Student: What surface does this minibinder cover on its target, a hydrophobin from Trichoderma?

The target sequence is MKMNMKVLILTGILTARAVAYDPCPTENQGVALCCRLVSGEVGVDCGFVVGEIANITLFEEACQEDNAVPRCCQDLVLGFGINCTDPVGLDN

The starting binder is QKLTAKAVLKFAFRRMRKRLEGEELEDLKEFYEYAIQEEDEDKLIDIFLDFLDKNPELFETDEGKIFRENLKTLMREIREERRRQ

The predicted pose of the binder on its target:
Amino acid sequence: MKMNMKVLILTGILTARAVAYDPCPTENQGVALCCRLVSGEVGVDCGFVVGEIANITLFEEACQEDNAVPRCCQDLVLGFGINCTDPVGLDN
Amino acid sequence: QKLTAKAVLKFAFRRMRKRLEGEELEDLKEFYEYAIQEEDEDKLIDIFLDFLDKNPELFETDEGKIFRENLKTLMREIREERRRQ
């Protein structure tokens, strides 16, 4: 007896709840950056995130290696993060 | 999470020195050594803003213009924040 297609379907439904984390879902603010300083909507001394950011904790930890905080920006221009906002899941 | 004029100066120097060479790089280094010694934050802001205004050739690219304007905005915000305290 196949264990059953219903069990496989339920397992698939449960794994669908583990949909990949999207830190920067806001249109025009989709660039995930680590910024050492923040001034309003501008990130200062920013760089692209190195490594996987599977959740907000990993995002924060990846940026902490550079003494930085996670931001979601429109663009990165010569170390400036432009038009930035908080990533999804960030506790203040 | 205090943004200071010295932090902005160090950030700007780090980014600019990678894009300059020759006489322009040496002029930047000389300016940096002069400016970084200033302990009066308002005076440092004035010195830096003056440098940005007097050296437009260093920021002629589209990216350079954005960079220059954001540096000016940061310094002005630092000055305004101190006036509120």

Tutor: It covers a mostly nonpolar patch: the target's Leu37, Val44, Val77 and Phe80 in strands, and Leu78 and Gly79 in a loop, along with polar Ser39 and acidic Asp45. The binder meets it chiefly with helices 1 and 4. All structures and binding effects here are computed estimates, untested by experiment.

Student: What does L71T do to the binder?

Tutor: Predicted affinity falls. The binder's Leu71, in helix 4, rests against target Phe80. Smaller, more polar threonine may cover that ring less well, but the design has no reliable pose to confirm it.

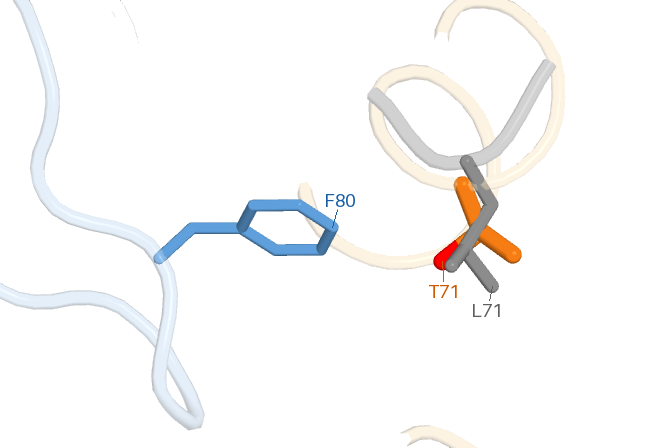
L71T beside target Phe80, with the old side chain gray, the new one orange and target residues blue. Throughout, dashed lines are the polar contacts of just the one model drawn; the text counts only contacts that most of the models share.

Student: And F11A, in helix 1?

Tutor: It is predicted to be strongly deleterious. The binder's Phe11 spans target Val44, Asp45, Gly79 and Phe80. The new arrangement is uncertain, but replacing that ring with a methyl group probably leaves a hollow.

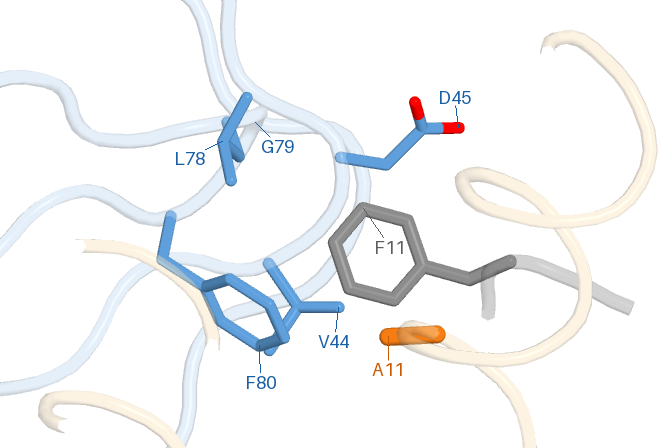
F11A with target Val44, Asp45, Gly79 and Phe80.

Student: How about R14D with F67H?

Tutor: The pair comes out far behind in the prediction. In the parent, meaning the best design so far, Arg14 forms a salt bridge with target Asp45, and Phe67 lies against target Leu78 and Phe80. Charge reversal or the more polar ring could be responsible; no dependable complex emerges.

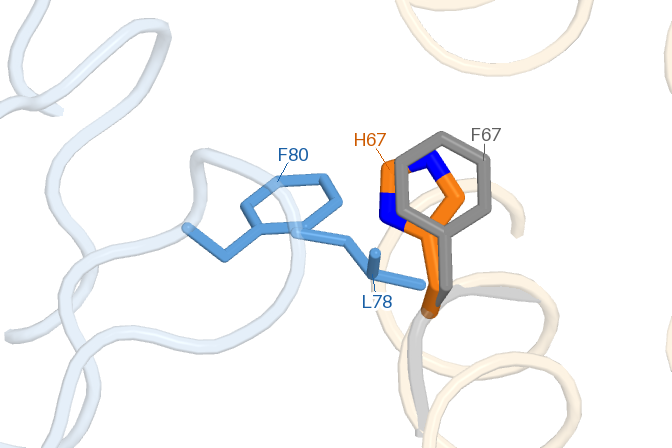
F67H near target Leu78 and Phe80, overlaid on the parent's pose.

Student: What happens with L74W?

Tutor: Predicted affinity falls sharply. The binder's Leu74, in helix 4, nestles against target Val44 and Phe80. Tryptophan may be too bulky for that space, though its placement is unresolved.

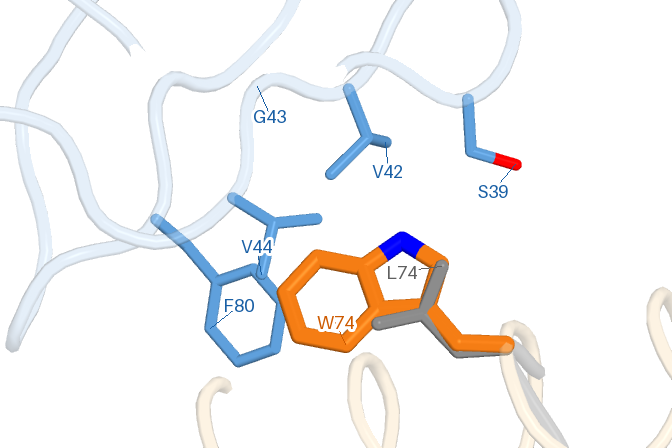
L74W near target Val42, Val44 and Phe80, overlaid on the parent's pose.

Student: What about L3V, E63D and F67Y together?

Tutor: The predicted effect is strongly negative. The parent's Leu3, in a loop, touches target Leu37, its Glu63 touches target Val77 and Leu78, and its Phe67 sits on nonpolar surface. Two side chains shorten and one gains a hydroxyl, but with no trustworthy pose, none can be singled out.

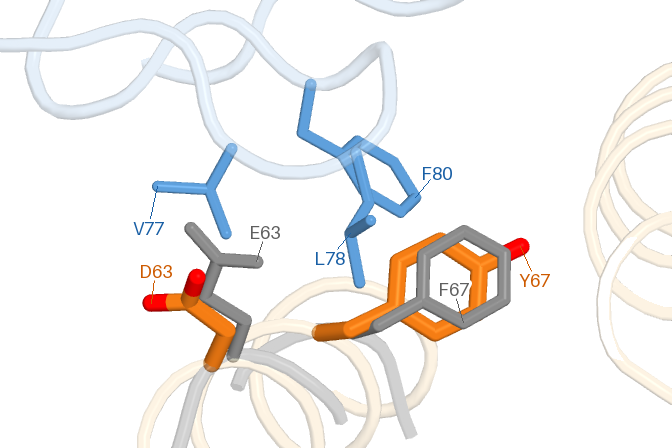
F67Y and E63D with target Val77, Leu78 and Phe80.

Student: And E63V, N70M and E77S, all in helix 4?

Tutor: They come out behind in the prediction. Besides Glu63, this replaces the binder's Asn70, which contacts target Phe80, and its Glu77, which hydrogen-bonds to target Ser39. A short serine might not reach that partner, but the docking is uncertain and any of the three could matter.

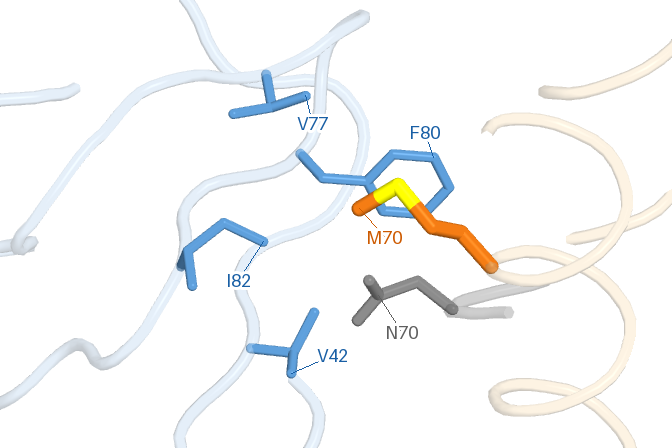
N70M among target Val42, Val77, Phe80 and Ile82.

Student: How do F11L, E63D and I66M fare?

Tutor: Predicted affinity drops steeply. The parent's Ile66 leans on target Val77, close to where Glu63 touches. Given the alanine result, I suspect the loss of the binder's Phe11 ring, though the changes come together and the model cannot settle on a pose.

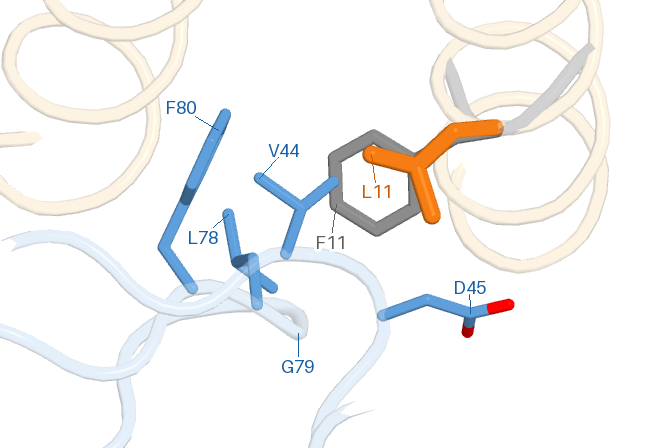
F11L near target Val44, Gly79 and Phe80, overlaid on the parent's pose.

Student: What does N70K do alone?

Tutor: It is predicted to be deleterious. The binder's Asn70 borders target Phe80, and a long, charged lysine may be a poor neighbor for that ring. Its own contacts cannot be reliably assigned.

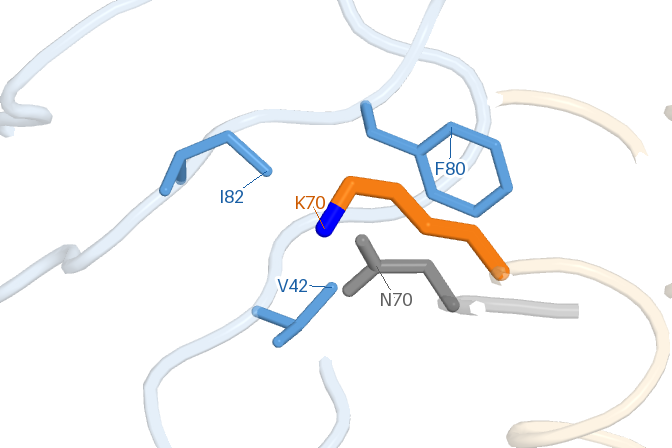
N70K with target Val42, Phe80 and Ile82.

Student: And F11Y?

Tutor: The predicted effect is negative and large. Tyrosine keeps the ring that the parent sets against target Val44 and Phe80, but adds a hydroxyl. No clear binding mode results; the site may lack room or a hydrogen-bond partner for that group.

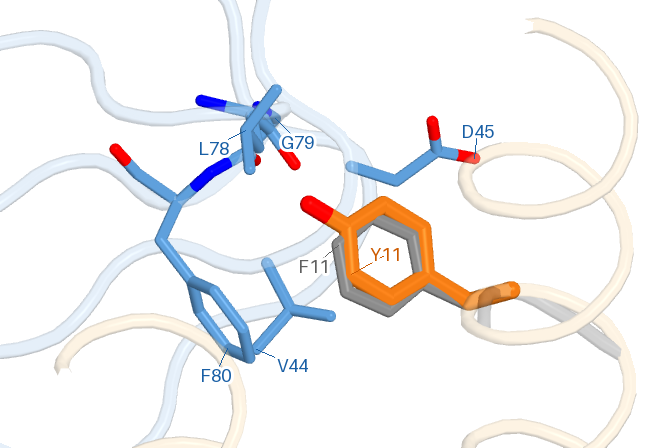
F11Y near target Val44, Asp45, Gly79 and Phe80, overlaid on the parent's pose.

Student: What about R15P with L74V?

Tutor: That design lands far behind in the prediction, with its position on the target unresolved. The parent's Arg15 pairs with target Asp45 and touches Leu78 and Gly79. Proline could distort helix 1, while valine could fall short of target Val44 and Phe80, which the binder's Leu74 reaches.

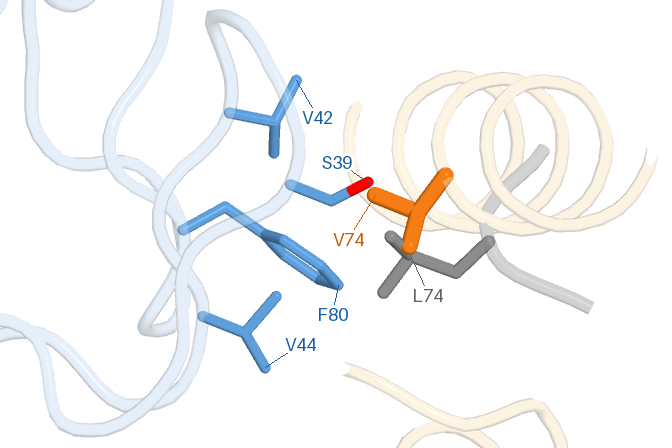
L74V with target Val42, Val44 and Phe80.

Student: And R15Q?

Tutor: Predicted affinity rises greatly, and this becomes the parent. The binder's Gln15 keeps the contact with target Leu78 but gives up Gly79 and the salt bridge to Asp45, so that bridge appears dispensable. Perhaps a smaller, neutral side chain fits this loop better while preserving the helix, but the contacts alone don't explain the gain.

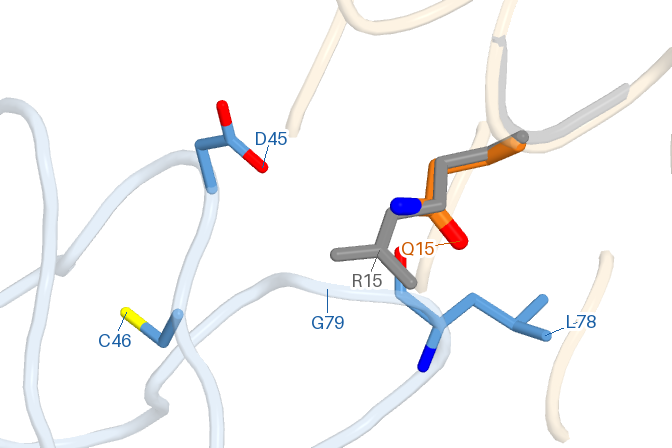
R15Q with target Asp45, Leu78 and Gly79.

Student: What do E63D, N70V and T73K do to that parent?

Tutor: They are predicted to be beneficial, and all three carry forward. The binder's Asp63 still touches target Val77 and Leu78. Its Val70 adds target Val42 to the Phe80 contact, and its Lys73 forms a salt bridge with target Glu41, where threonine had no steady partner. Meanwhile, binder Leu74 loses target Val44. Nonpolar coverage and charge pairing plausibly help, but their shares can't be separated.

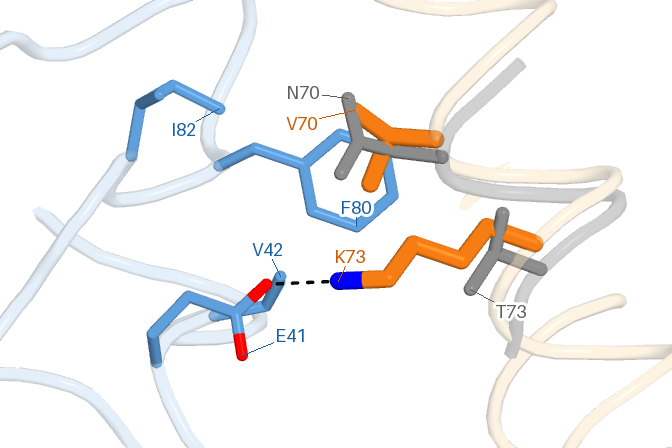
N70V and T73K with target Glu41, Val42 and Phe80.

Student: How about Q15E, V70G and E77Q?

Tutor: Predicted affinity falls a long way. The binder's Glu15 still touches target Leu78 but brings a negative charge near target Asp45. Its Gly70 loses target Val42 and only grazes Phe80. Repulsion and lost packing probably outweigh two gains: binder Gln77 hydrogen-bonds to target Ser39, which this parent's glutamate merely brushes, and binder Leu74 regains target Val44.

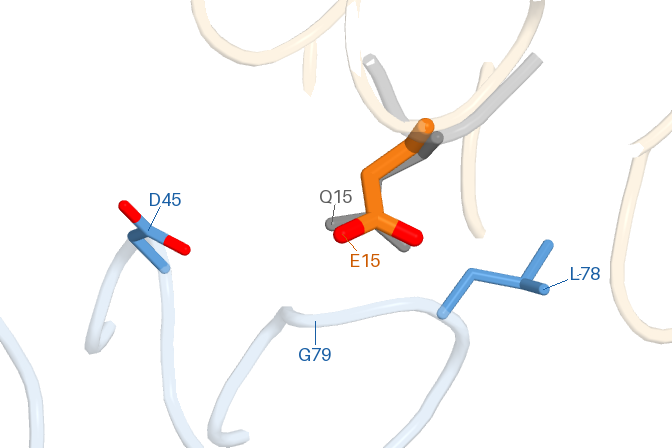
Q15E with target Asp45, Leu78 and Gly79.

Student: And F67L, L74I and E77F?

Tutor: Together they are predicted to be strongly deleterious. The parent's Phe67 covers target Leu78 and Phe80, its Leu74 covers Val42 and Phe80, and its Glu77 lies near target Ser39. All the replacements are hydrophobic, so shape may matter as much as greasiness, though no credible pose shows what goes amiss.

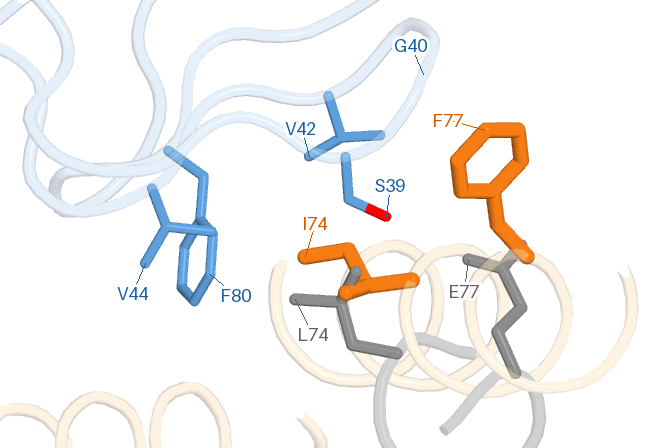
L74I and E77F with target Ser39, Val42 and Phe80.

Student: What about E24K, E26K and K43R?

Tutor: They are predicted to be neutral, and the parent stays. These positions, in binder helices 2 and 3, make no lasting target contact before or after, which probably explains why even two charge reversals matter so little.

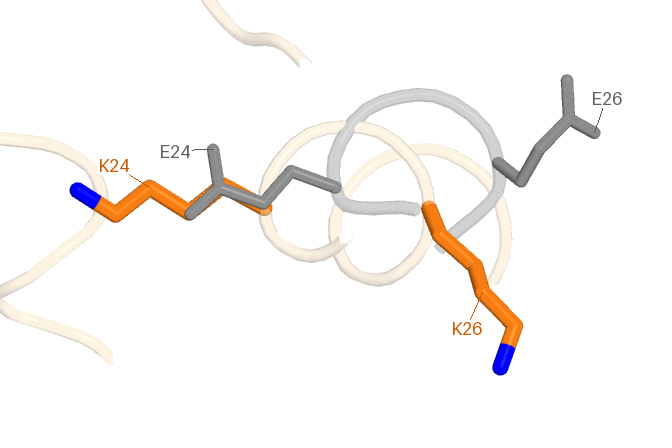
E24K and E26K, with no target residue close enough to be drawn.

Student: What does L71T do in the current parent?

Tutor: Predicted affinity is about unchanged, and the leucine is kept. Binder Thr71 only skims target Phe80, where leucine sits against it. The same change is unfavorable in the starting design, so the changes adopted since may make this contact less necessary.

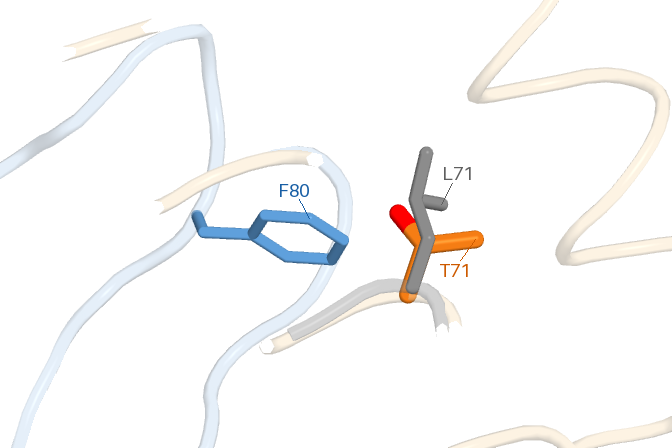
L71T beside target Phe80 in the updated parent.

Student: And A7I with R19E?

Tutor: The predicted effect is positive, and both are kept. In helix 1, the binder's Ile7 reaches target Leu37, which alanine does not steadily touch. Its Glu19 contacts target Leu78 just as arginine does. The added nonpolar contact is a plausible cause, but neither change appears alone.

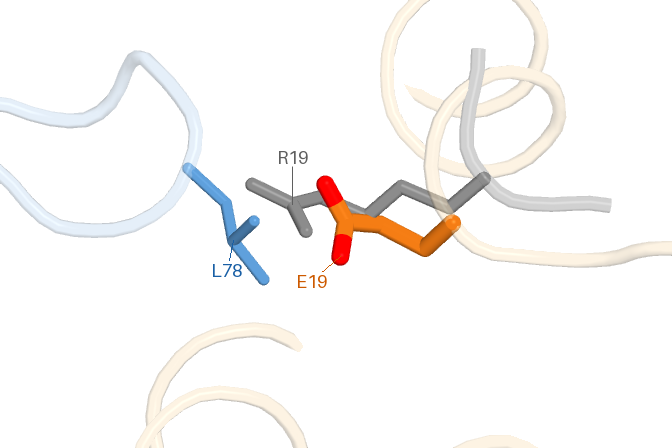
R19E beside target Leu78.

Student: Which design is best overall?

Tutor: That one, which combines A7I, R15Q, R19E, E63D, N70V and T73K. It comes out far ahead of the start in the prediction, with a confidently modeled interface.

Its sequence is QKLTAKIVLKFAFRQMRKELEGEELEDLKEFYEYAIQEEDEDKLIDIFLDFLDKNPELFETDDGKIFREVLKKLMREIREERRRQ

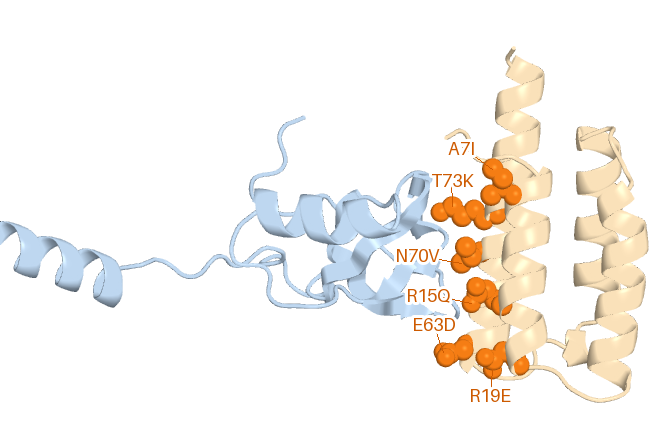
The final complex, with the target pale blue, the binder pale orange and side chains that differ from the start as orange spheres.

Student: So what does this target want from a binder?

Tutor: The predictions favor closely fitted nonpolar side chains around target Phe80: the binder's Phe11, Phe67, Val70 and Leu74. Every design replacing Phe11, Phe67 or Leu74 falls far behind, although position 67 never changes alone. Binder Leu71 is more forgiving in an improved parent. The best design extends this coverage with Ile7 on target Leu37 and Ile66 on target Val77.

Around that core, the predictions favor neutral glutamine at binder position 15, against target Leu78, which is the clearest gain from a single change. The best design also pairs its Arg14 with target Asp45, its Lys73 with target Glu41 and its Glu77 with target Ser39, though none of those pairings is isolated.

The predictions argue against alanine or tyrosine at binder position 11, tryptophan at 74 and lysine at 70. Less certainly, since they come with other changes, they discourage glycine at 70, proline at 15, and acids at 14 or 15, near the target's Asp45.